A binder for this site on a YdhG-like domain-containing protein faces a mixed chemical problem. The helices and loops carry many acidic side chains, but arginines and nonpolar residues lie among them, so charge and shape have to be matched locally.

Target sequence: MATEPGDADVEAYVAAVEHPVRRRDAQRLLDLMGRISDERPRMWGSSIVGFGQYHYRYPSGREGDGPTASFSPRKAAITVYLPDGVGPHADELARLGAHTTGKGCLYLKDLDAVDLRVLEGIVRSSYETVTDGVFGSRAEG

Starting nanobody: QVQLQESGGGLVQPGGSLRLSCAASGSRVIIYTWGWYRQPPGKQREWVATISRRGRITYADSVKGRFAISRDNAKNTVYLQMNDLKPEDTAVYYCNAFFRGKFSWGQGTQVTVSS

Computed backbone of the complex, before any changes:
Amino acid sequence: MATEPGDADVEAYVAAVEHPVRRRDAQRLLDLMGRISDERPRMWGSSIVGFGQYHYRYPSGREGDGPTASFSPRKAAITVYLPDGVGPHADELARLGAHTTGKGCLYLKDLDAVDLRVLEGIVRSSYETVTDGVFGSRAEG
Amino acid sequence: QVQLQESGGGLVQPGGSLRLSCAASGSRVIIYTWGWYRQPPGKQREWVATISRRGRITYADSVKGRFAISRDNAKNTVYLQMNDLKPEDTAVYYCNAFFRGKFSWGQGTQVTVSS
């Protein structure tokens, strides 16, 4: 993941997503994360759309920056990053609907197959936790 | 649907100042984020400054300390004060409203910094 945001055109990037379900869902996540963060979206690297910025420091002393809330429309699924990990959201994930997870990542093939109120709650909770300056590992995407 | 009209561009010498205005109309201002962007000749449009719904301000590194964004909610207008202008600031300047995942753009106003 890139350690700083770029200024590439997010609107153009989302419009160019080839998979129609990914493109529709990217638009929905732009709205959702924009409302949660009160931030403009920015590109992090070539494929991550991020809102806000936080500094992390691992116990090893390694540090960097990442987007506080972010997503990436990928070929197989849209990835939603959870820098506070998936564990804190276990109860909500059980009620979310169709999904899979990875380390600090939520994978969604179709937002019509999930409860968007539950998803918004997960993302808002993660955003607030990360904004409050929680130290820890971040999700690798 | 919000409509945006930029004004205040023009020709200015290096070191000079301009103030851009972005008047919004057509609806009540329910805008998450206001921004200024610019497109230099032959280059892609780039971000300049943002003021969030709650008033948090950020700037591109290239303009920090020289430009100031502000917002007047009563006049439904966003401003960009540009000081110590340099030839590399030459561009068409656009204001932008990001609302509900959608971007609204003005028509742009030309700023030319040349001796």

All structures and binding changes here are a computational model's predictions, not experimental observations. Residues are numbered sequentially along each chain, not by an antibody scheme. Substitutions are always in the nanobody, and each trial is compared with the template, the best design so far.

## Trial 1: Positions 32, 52 and 56

What does Tyr32→Arg/Ser52→Ala/Arg56→Lys do? Tyr32 has no steady contact, Ser52 hydrogen-bonds to target Asp38, and Arg56 bonds to that residue's backbone and forms a salt bridge with target Glu39.

Predicted binding is much weaker, and no reliable pose emerges. Alanine lacks serine's hydroxyl and lysine has fewer hydrogen-bond donors than arginine, so the hold on this acidic loop may suffer.

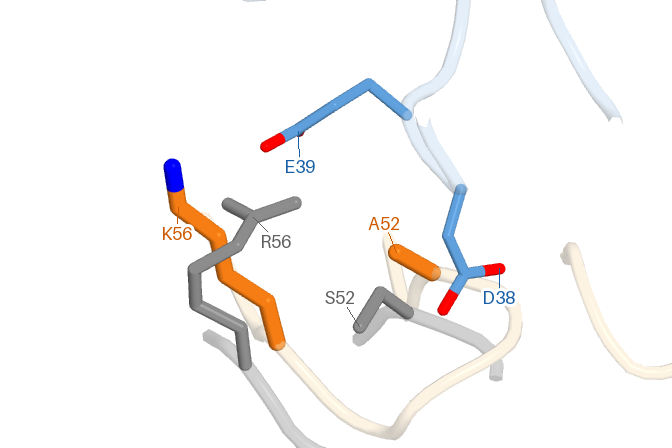
Arg56→Lys and Ser52→Ala near target Asp38 and Glu39, with old side chains gray, new ones orange and target residues blue. These views use one predicted model apiece and draw its polar contacts as dashes; the text counts only contacts that most of the models share.

## Trial 2: Positions 53, 100 and 101

How does Arg53→Tyr/Arg100→His/Gly101→Gln fare? Arg53 pairs with target Asp38. Arg100 pairs with target Asp31 but lies near the like-charged target Arg35, and Gly101's backbone bonds to target Gln27.

The combination is predicted to be very harmful. Its placement is uncertain, but removing both arginines' charges could be responsible, as could adding bulk at the glycine.

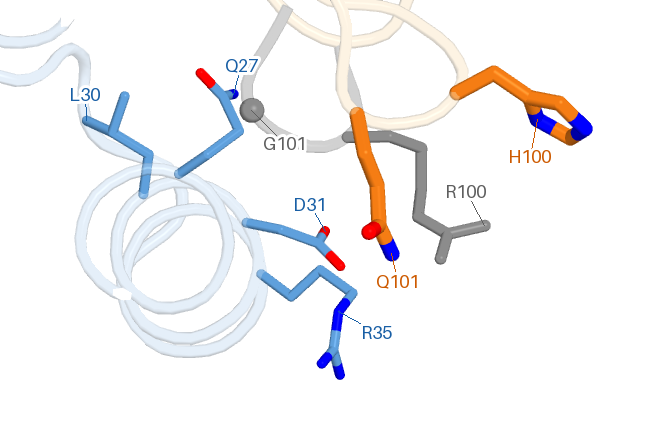
Gly101→Gln and Arg100→His overlaid on the template's pose, with target Gln27, Leu30, Asp31 and Arg35.

## Trial 3: Positions 32 and 100

Tyr32 has no regular partner, while Arg100 forms a salt bridge with target Asp31. What follows from Tyr32→Trp/Arg100→Pro?

Binding is predicted to be far weaker, with no trustworthy pose. Proline may constrain CDR3 unfavorably, or the larger ring at 32 may fit poorly.

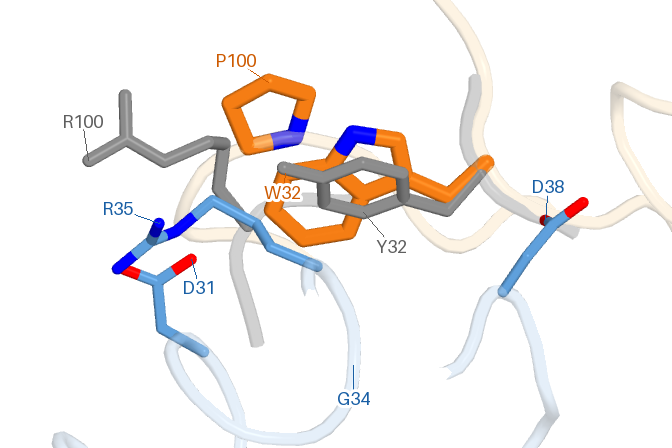
Tyr32→Trp and Arg100→Pro overlaid on the template's pose, with target Asp31, Gly34, Arg35 and Asp38.

## Trial 4: Positions 50, 54 and 98

What about Thr50→Glu/Arg54→Asn/Phe98→Ile? Thr50 grazes target Arg40, Arg54 engages target Asp38 through backbone and charge, and Phe98 rests against target Pro41 and Phe51.

This set is predicted to be strongly deleterious, and the complex is left undefined. CDR2 becomes less positive beside an acidic loop, and isoleucine may not fill the space of a flat aromatic ring.

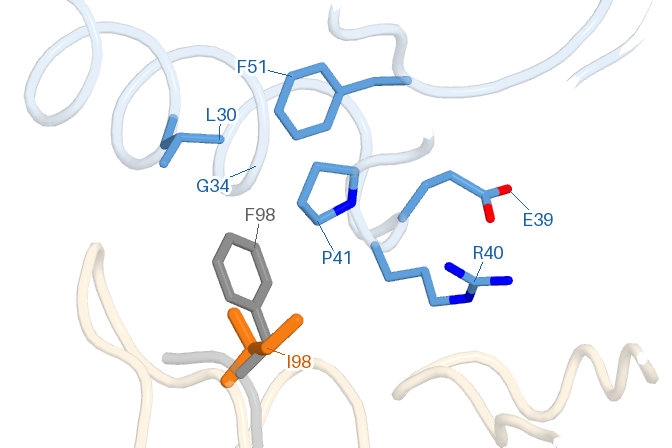
Phe98→Ile with target Leu30, Gly34, Glu39, Arg40, Pro41 and Phe51.

## Trial 5: Positions 28, 54 and 100

What happens with Arg28→Ser/Arg54→Lys/Arg100→Gly? Arg28 makes no lasting contact, whereas Arg54 and Arg100 form salt bridges with target Asp38 and Asp31, respectively.

Predicted binding is stronger, and this variant becomes the template. Ser28 stays free, Lys54 keeps only the backbone hydrogen bond to Asp38, and Gly100 just brushes Asp31, so those salt bridges appear dispensable. Relief of repulsion from target Arg35, or a more flexible CDR3, may outweigh their loss, though no substitution can be credited alone.

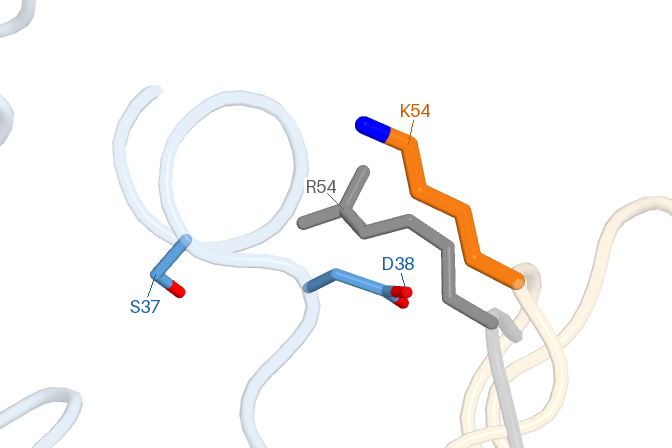
Arg54→Lys beside target Ser37 and Asp38.

## Trial 6: Positions 53, 100 and 102

Arg53 now bonds to the backbone of target Arg35 as well as pairing with target Asp38. Gly100 and Lys102 skim target Asp31 and Gln27, respectively. How does Arg53→Asp/Gly100→Arg/Lys102→Arg compare?

It is predicted to be severely harmful, and no dependable pose results. Aspartate at 53 would face another carboxylate, and arginine at 100 could restore the repulsion from Arg35.

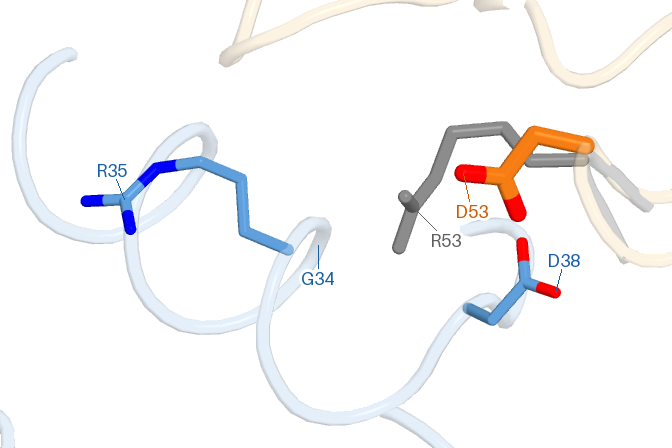
Arg53→Asp overlaid on the template's pose, with target Gly34, Arg35 and Asp38.

## Trial 7: Positions 34, 100 and 102

What is the effect of Trp34→Leu/Gly100→Lys/Lys102→Thr? Trp34 has no steady target contact, Gly100 lies at the edge of target Asp31, and Lys102 grazes target Gln27.

Predicted binding is far weaker. Lys100 lies against Asp31 without a salt bridge, while Leu34 and Thr102 make no new contacts. The contacts do not explain the loss, though the loop may need glycine's flexibility.

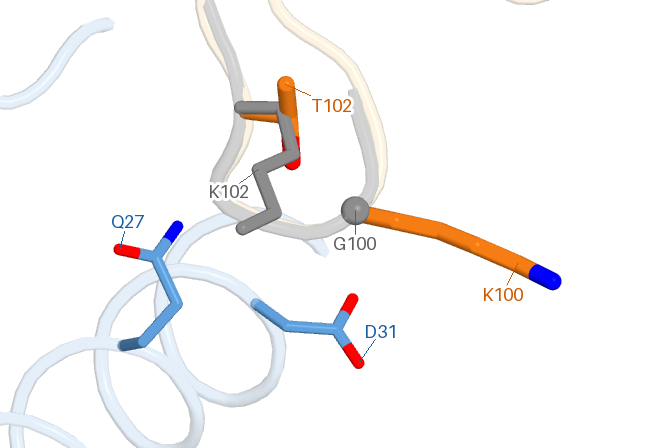
Gly100→Lys and Lys102→Thr with target Gln27 and Asp31.

## Trial 8: Positions 52 and 100

Ser52 hydrogen-bonds to target Asp38, and Gly100 is only just in reach of target Asp31. What does Ser52→Asn/Gly100→Asn bring?

The pair is predicted to be highly deleterious, leaving the binder's position unresolved. Asparagine can donate hydrogen bonds, but it may be too large for either position.

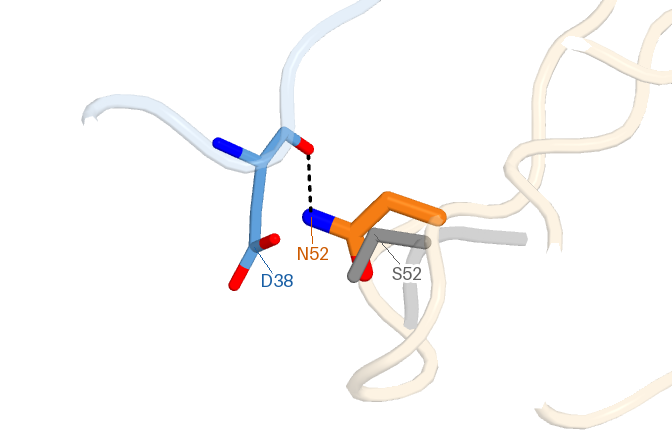
Ser52→Asn beside target Asp38.

## Trial 9: Positions 53, 98 and 103

How does Arg53→Ala/Phe98→Gln/Phe103→Ser turn out? Arg53 holds target Asp38, Phe98 covers target Leu30, Pro41 and Phe51, and Phe103 meets target Glu11 and Pro41.

Much weaker binding is predicted, without a credible pose. The variant probably gives up both a charged anchor and the nonpolar cover over Pro41.

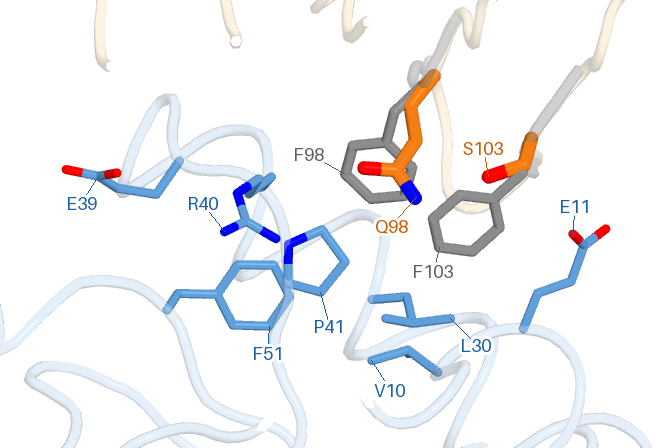
Phe98→Gln and Phe103→Ser overlaid on the template's pose, with target Val10, Glu11, Leu30, Glu39, Arg40, Pro41 and Phe51.

## Trial 10: Positions 52, 56 and 103

Ser52 and Arg56 bond to the target's Asp38–Glu39 stretch, and Phe103 leans on target Glu11 and Pro41. What comes of Ser52→Ala/Arg56→Lys/Phe103→Tyr?

The change is predicted to be very harmful, and the pose is unreliable. The CDR2 substitutions repeat those of trial 1, which casts suspicion on them and leaves tyrosine's own effect unknown.

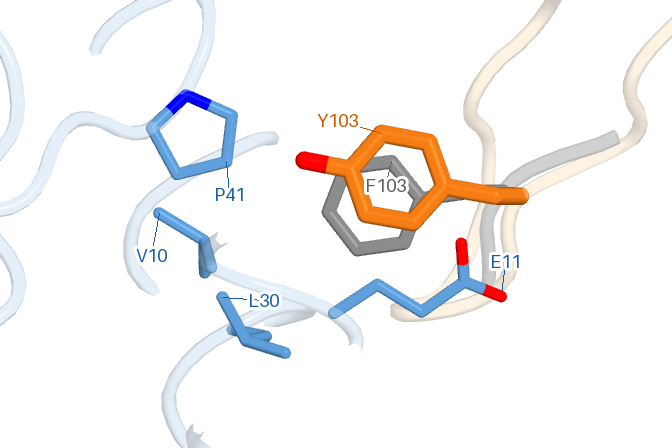
Phe103→Tyr overlaid on the template's pose, with target Val10, Glu11, Leu30 and Pro41.

## Trial 11: Positions 57 and 99

Neither Ile57 nor Phe99 contacts the target consistently. What does Ile57→Leu/Phe99→Gly do?

It is predicted to be beneficial and is carried into the template. Neither new residue gains a steady contact, so any explanation is indirect. Another glycine might let CDR3 settle more comfortably.

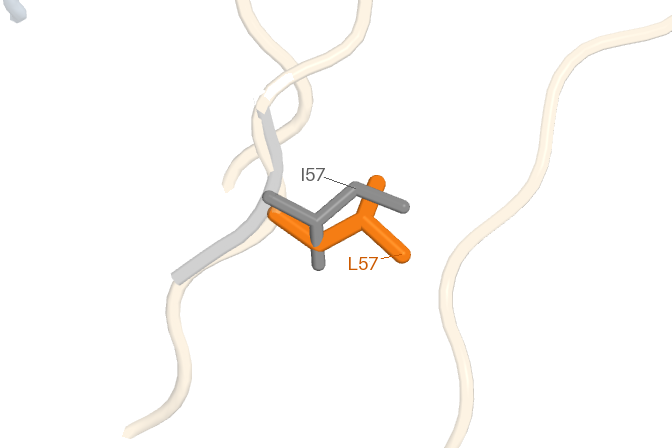
Ile57→Leu, with no target residue close enough to draw.

## Trial 12: Positions 56 and 103

What happens with Arg56→Pro/Phe103→Leu? Arg56 links the backbone of target Asp38 with the carboxylate of target Glu39, while Phe103 adjoins target Glu11 and Pro41.

Predicted binding becomes much weaker, and no clear arrangement is found. Proline cannot supply arginine's polar bonds, and leucine may cover less surface than phenylalanine.

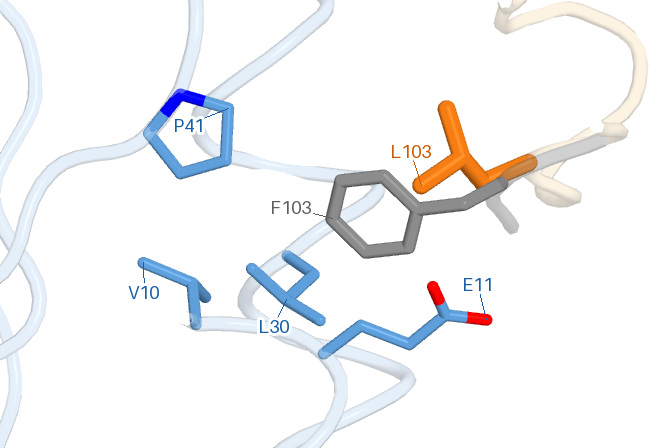
Phe103→Leu overlaid on the template's pose, with target Val10, Glu11, Leu30 and Pro41.

## Trial 13: Positions 56 and 100

Arg56 engages target Asp38 and Glu39, and Gly100 brushes target Asp31. How does Arg56→Ser/Gly100→Pro fare?

A strongly deleterious effect is predicted. Ser56 loses hold of the target, and Pro100 remains marginal to Asp31. The binder's Thr33 and Thr50 now rest against target Arg40, but apparently cannot offset the lost bonds or a stiffer CDR3.

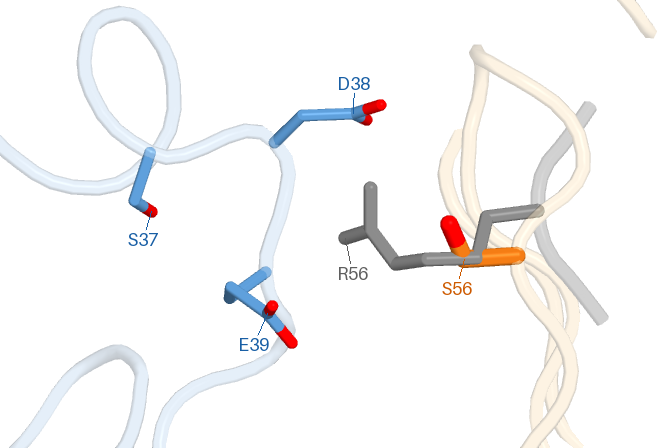
Arg56→Ser with target Ser37, Asp38 and Glu39.

## Trial 14: Positions 53 and 98

What follows from Arg53→Asp/Phe98→Gly? Arg53 bonds to the backbones of target Gly34 and Arg35 and pairs with target Asp38. Phe98 sits against target Leu30, Pro41 and Phe51.

Binding is predicted to be far weaker, with no settled pose. Charge repulsion at Asp38 and a gap over the nonpolar patch are both plausible causes.

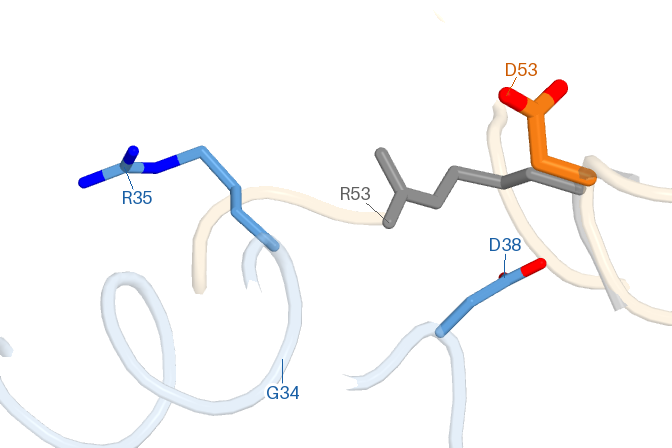
Arg53→Asp overlaid on the template's pose, with target Gly34, Arg35 and Asp38.

## Trial 15: Positions 53 and 98

Arg53 still spans target Gly34, Arg35 and Asp38, and Phe98 still covers the patch around target Pro41. What about Arg53→Asn/Phe98→Ile?

This too is predicted to be very harmful, and the pose is in doubt. Keeping one position polar and the other nonpolar seems insufficient, suggesting that arginine's reach and charge, the ring's shape, or both matter.

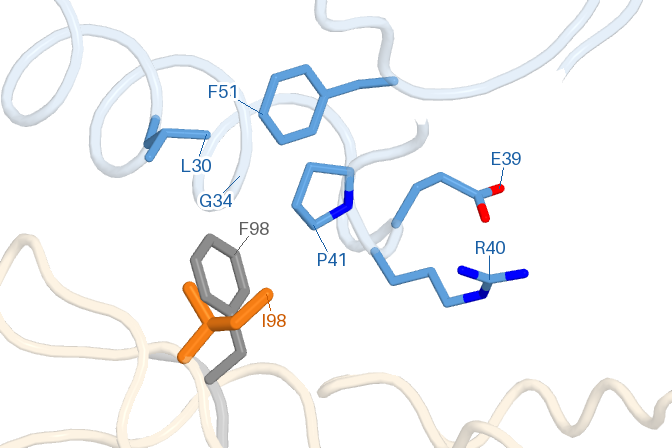
Phe98→Ile with target Leu30, Gly34, Glu39, Arg40, Pro41 and Phe51.

## Trial 16: Positions 33 and 34

What does Thr33→Ile/Trp34→Leu do? Thr33 makes glancing contact with target Asp38, and Trp34 has no regular target partner.

The pair is predicted to be helpful and joins the template. Ile33 fits against target Asp38 and Glu39, while Leu34 stays out of contact. Better filling of the space beside the loop is a likely reason, though isoleucine is not tested alone. Leu34's presence here suggests that the loss in trial 7 arose in CDR3.

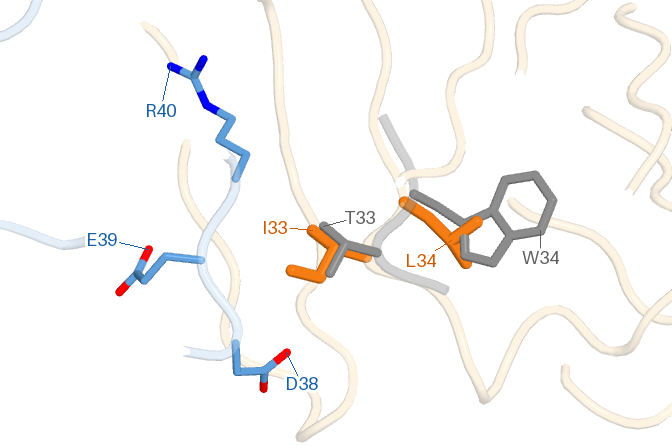
Thr33→Ile and Trp34→Leu with target Asp38, Glu39 and Arg40.

## Trial 17: Positions 33 and 100

Ile33 lies along target Asp38 and Glu39, and Gly100 skims target Asp31. How does Ile33→His/Gly100→Phe compare?

Predicted binding is much weaker. His33 trades Asp38 for target Arg40, bonding to its backbone, while Lys54 and Arg56 gain contacts with Asp38. Phe100 hardly reaches Asp31. These contacts do not account for the loss, which may reflect the removal of glycine.

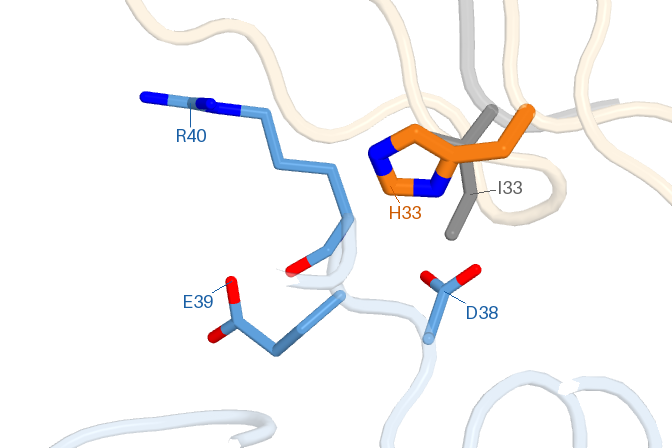
Ile33→His with target Asp38, Glu39 and Arg40.

## Trial 18: Positions 52 and 53

What is the effect of Ser52→Tyr/Arg53→Lys? Ser52 hydrogen-bonds to target Asp38, and Arg53 pairs with it while bonding to the backbones of target Gly34 and Arg35.

It is predicted to be highly deleterious. Tyr52 lies against target Asp38 and Glu39 without serine's hydrogen bond. Lys53 keeps its backbone bond to Asp38 but loses the salt bridge and the bonds to the helix. Ile33 reaches target Arg40, but Arg56 loses its bond to the Asp38 backbone. Added bulk seems a poor substitute for this polar network.

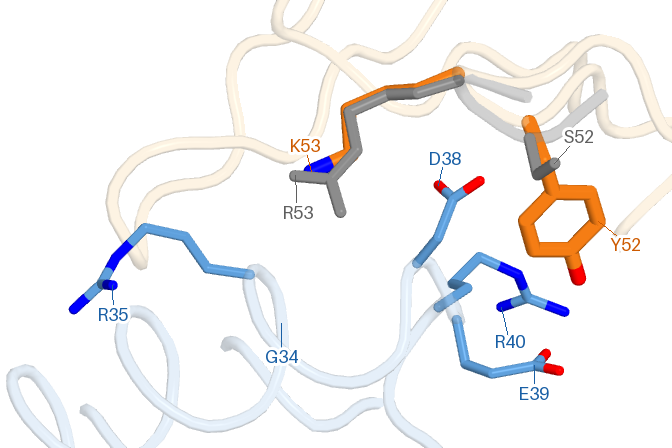
Arg53→Lys and Ser52→Tyr with target Gly34, Arg35, Asp38, Glu39 and Arg40.

## What this target favors

The best design comes from trial 16 and carries Arg28→Ser/Thr33→Ile/Trp34→Leu/Arg54→Lys/Ile57→Leu/Phe99→Gly/Arg100→Gly. Its predicted binding is much stronger than the starting nanobody's, and its interface is modelled with confidence.

Final sequence: QVQLQESGGGLVQPGGSLRLSCAASGSSVIIYILGWYRQPPGKQREWVATISRKGRLTYADSVKGRFAISRDNAKNTVYLQMNDLKPEDTAVYYCNAFGGGKFSWGQGTQVTVSS

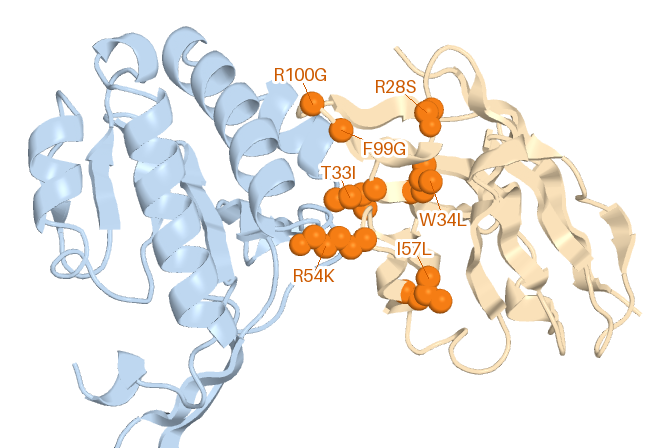
The final complex, with the target pale blue, the binder pale orange and side chains that differ from the start as orange spheres.

The predictions favor a polar grip on target Asp38 and Glu39: a small hydroxyl at binder position 52, arginines at 53 and 56, and a backbone hydrogen bond from 54, where lysine serves. Isoleucine at 33 fills space alongside.

They also favor phenylalanines at 98 and 103, which cover target Pro41 and its neighbors Val10, Leu30 and Phe51. The framework adds support that no trial tests, with Arg45 pairing with target Asp9, Trp47 resting against target Arg40, and Trp105 bonding to target Glu11.

In CDR3, the predictions favor glycine at 100, perhaps also at 99, over a salt bridge to target Asp31. They argue against restoring a side chain at 100, placing an acid at 53, replacing Ser52, Arg53 or Arg56, or shrinking the aromatic rings at 98 and 103. Because every trial combines substitutions, these preferences are inferences from recurring patterns.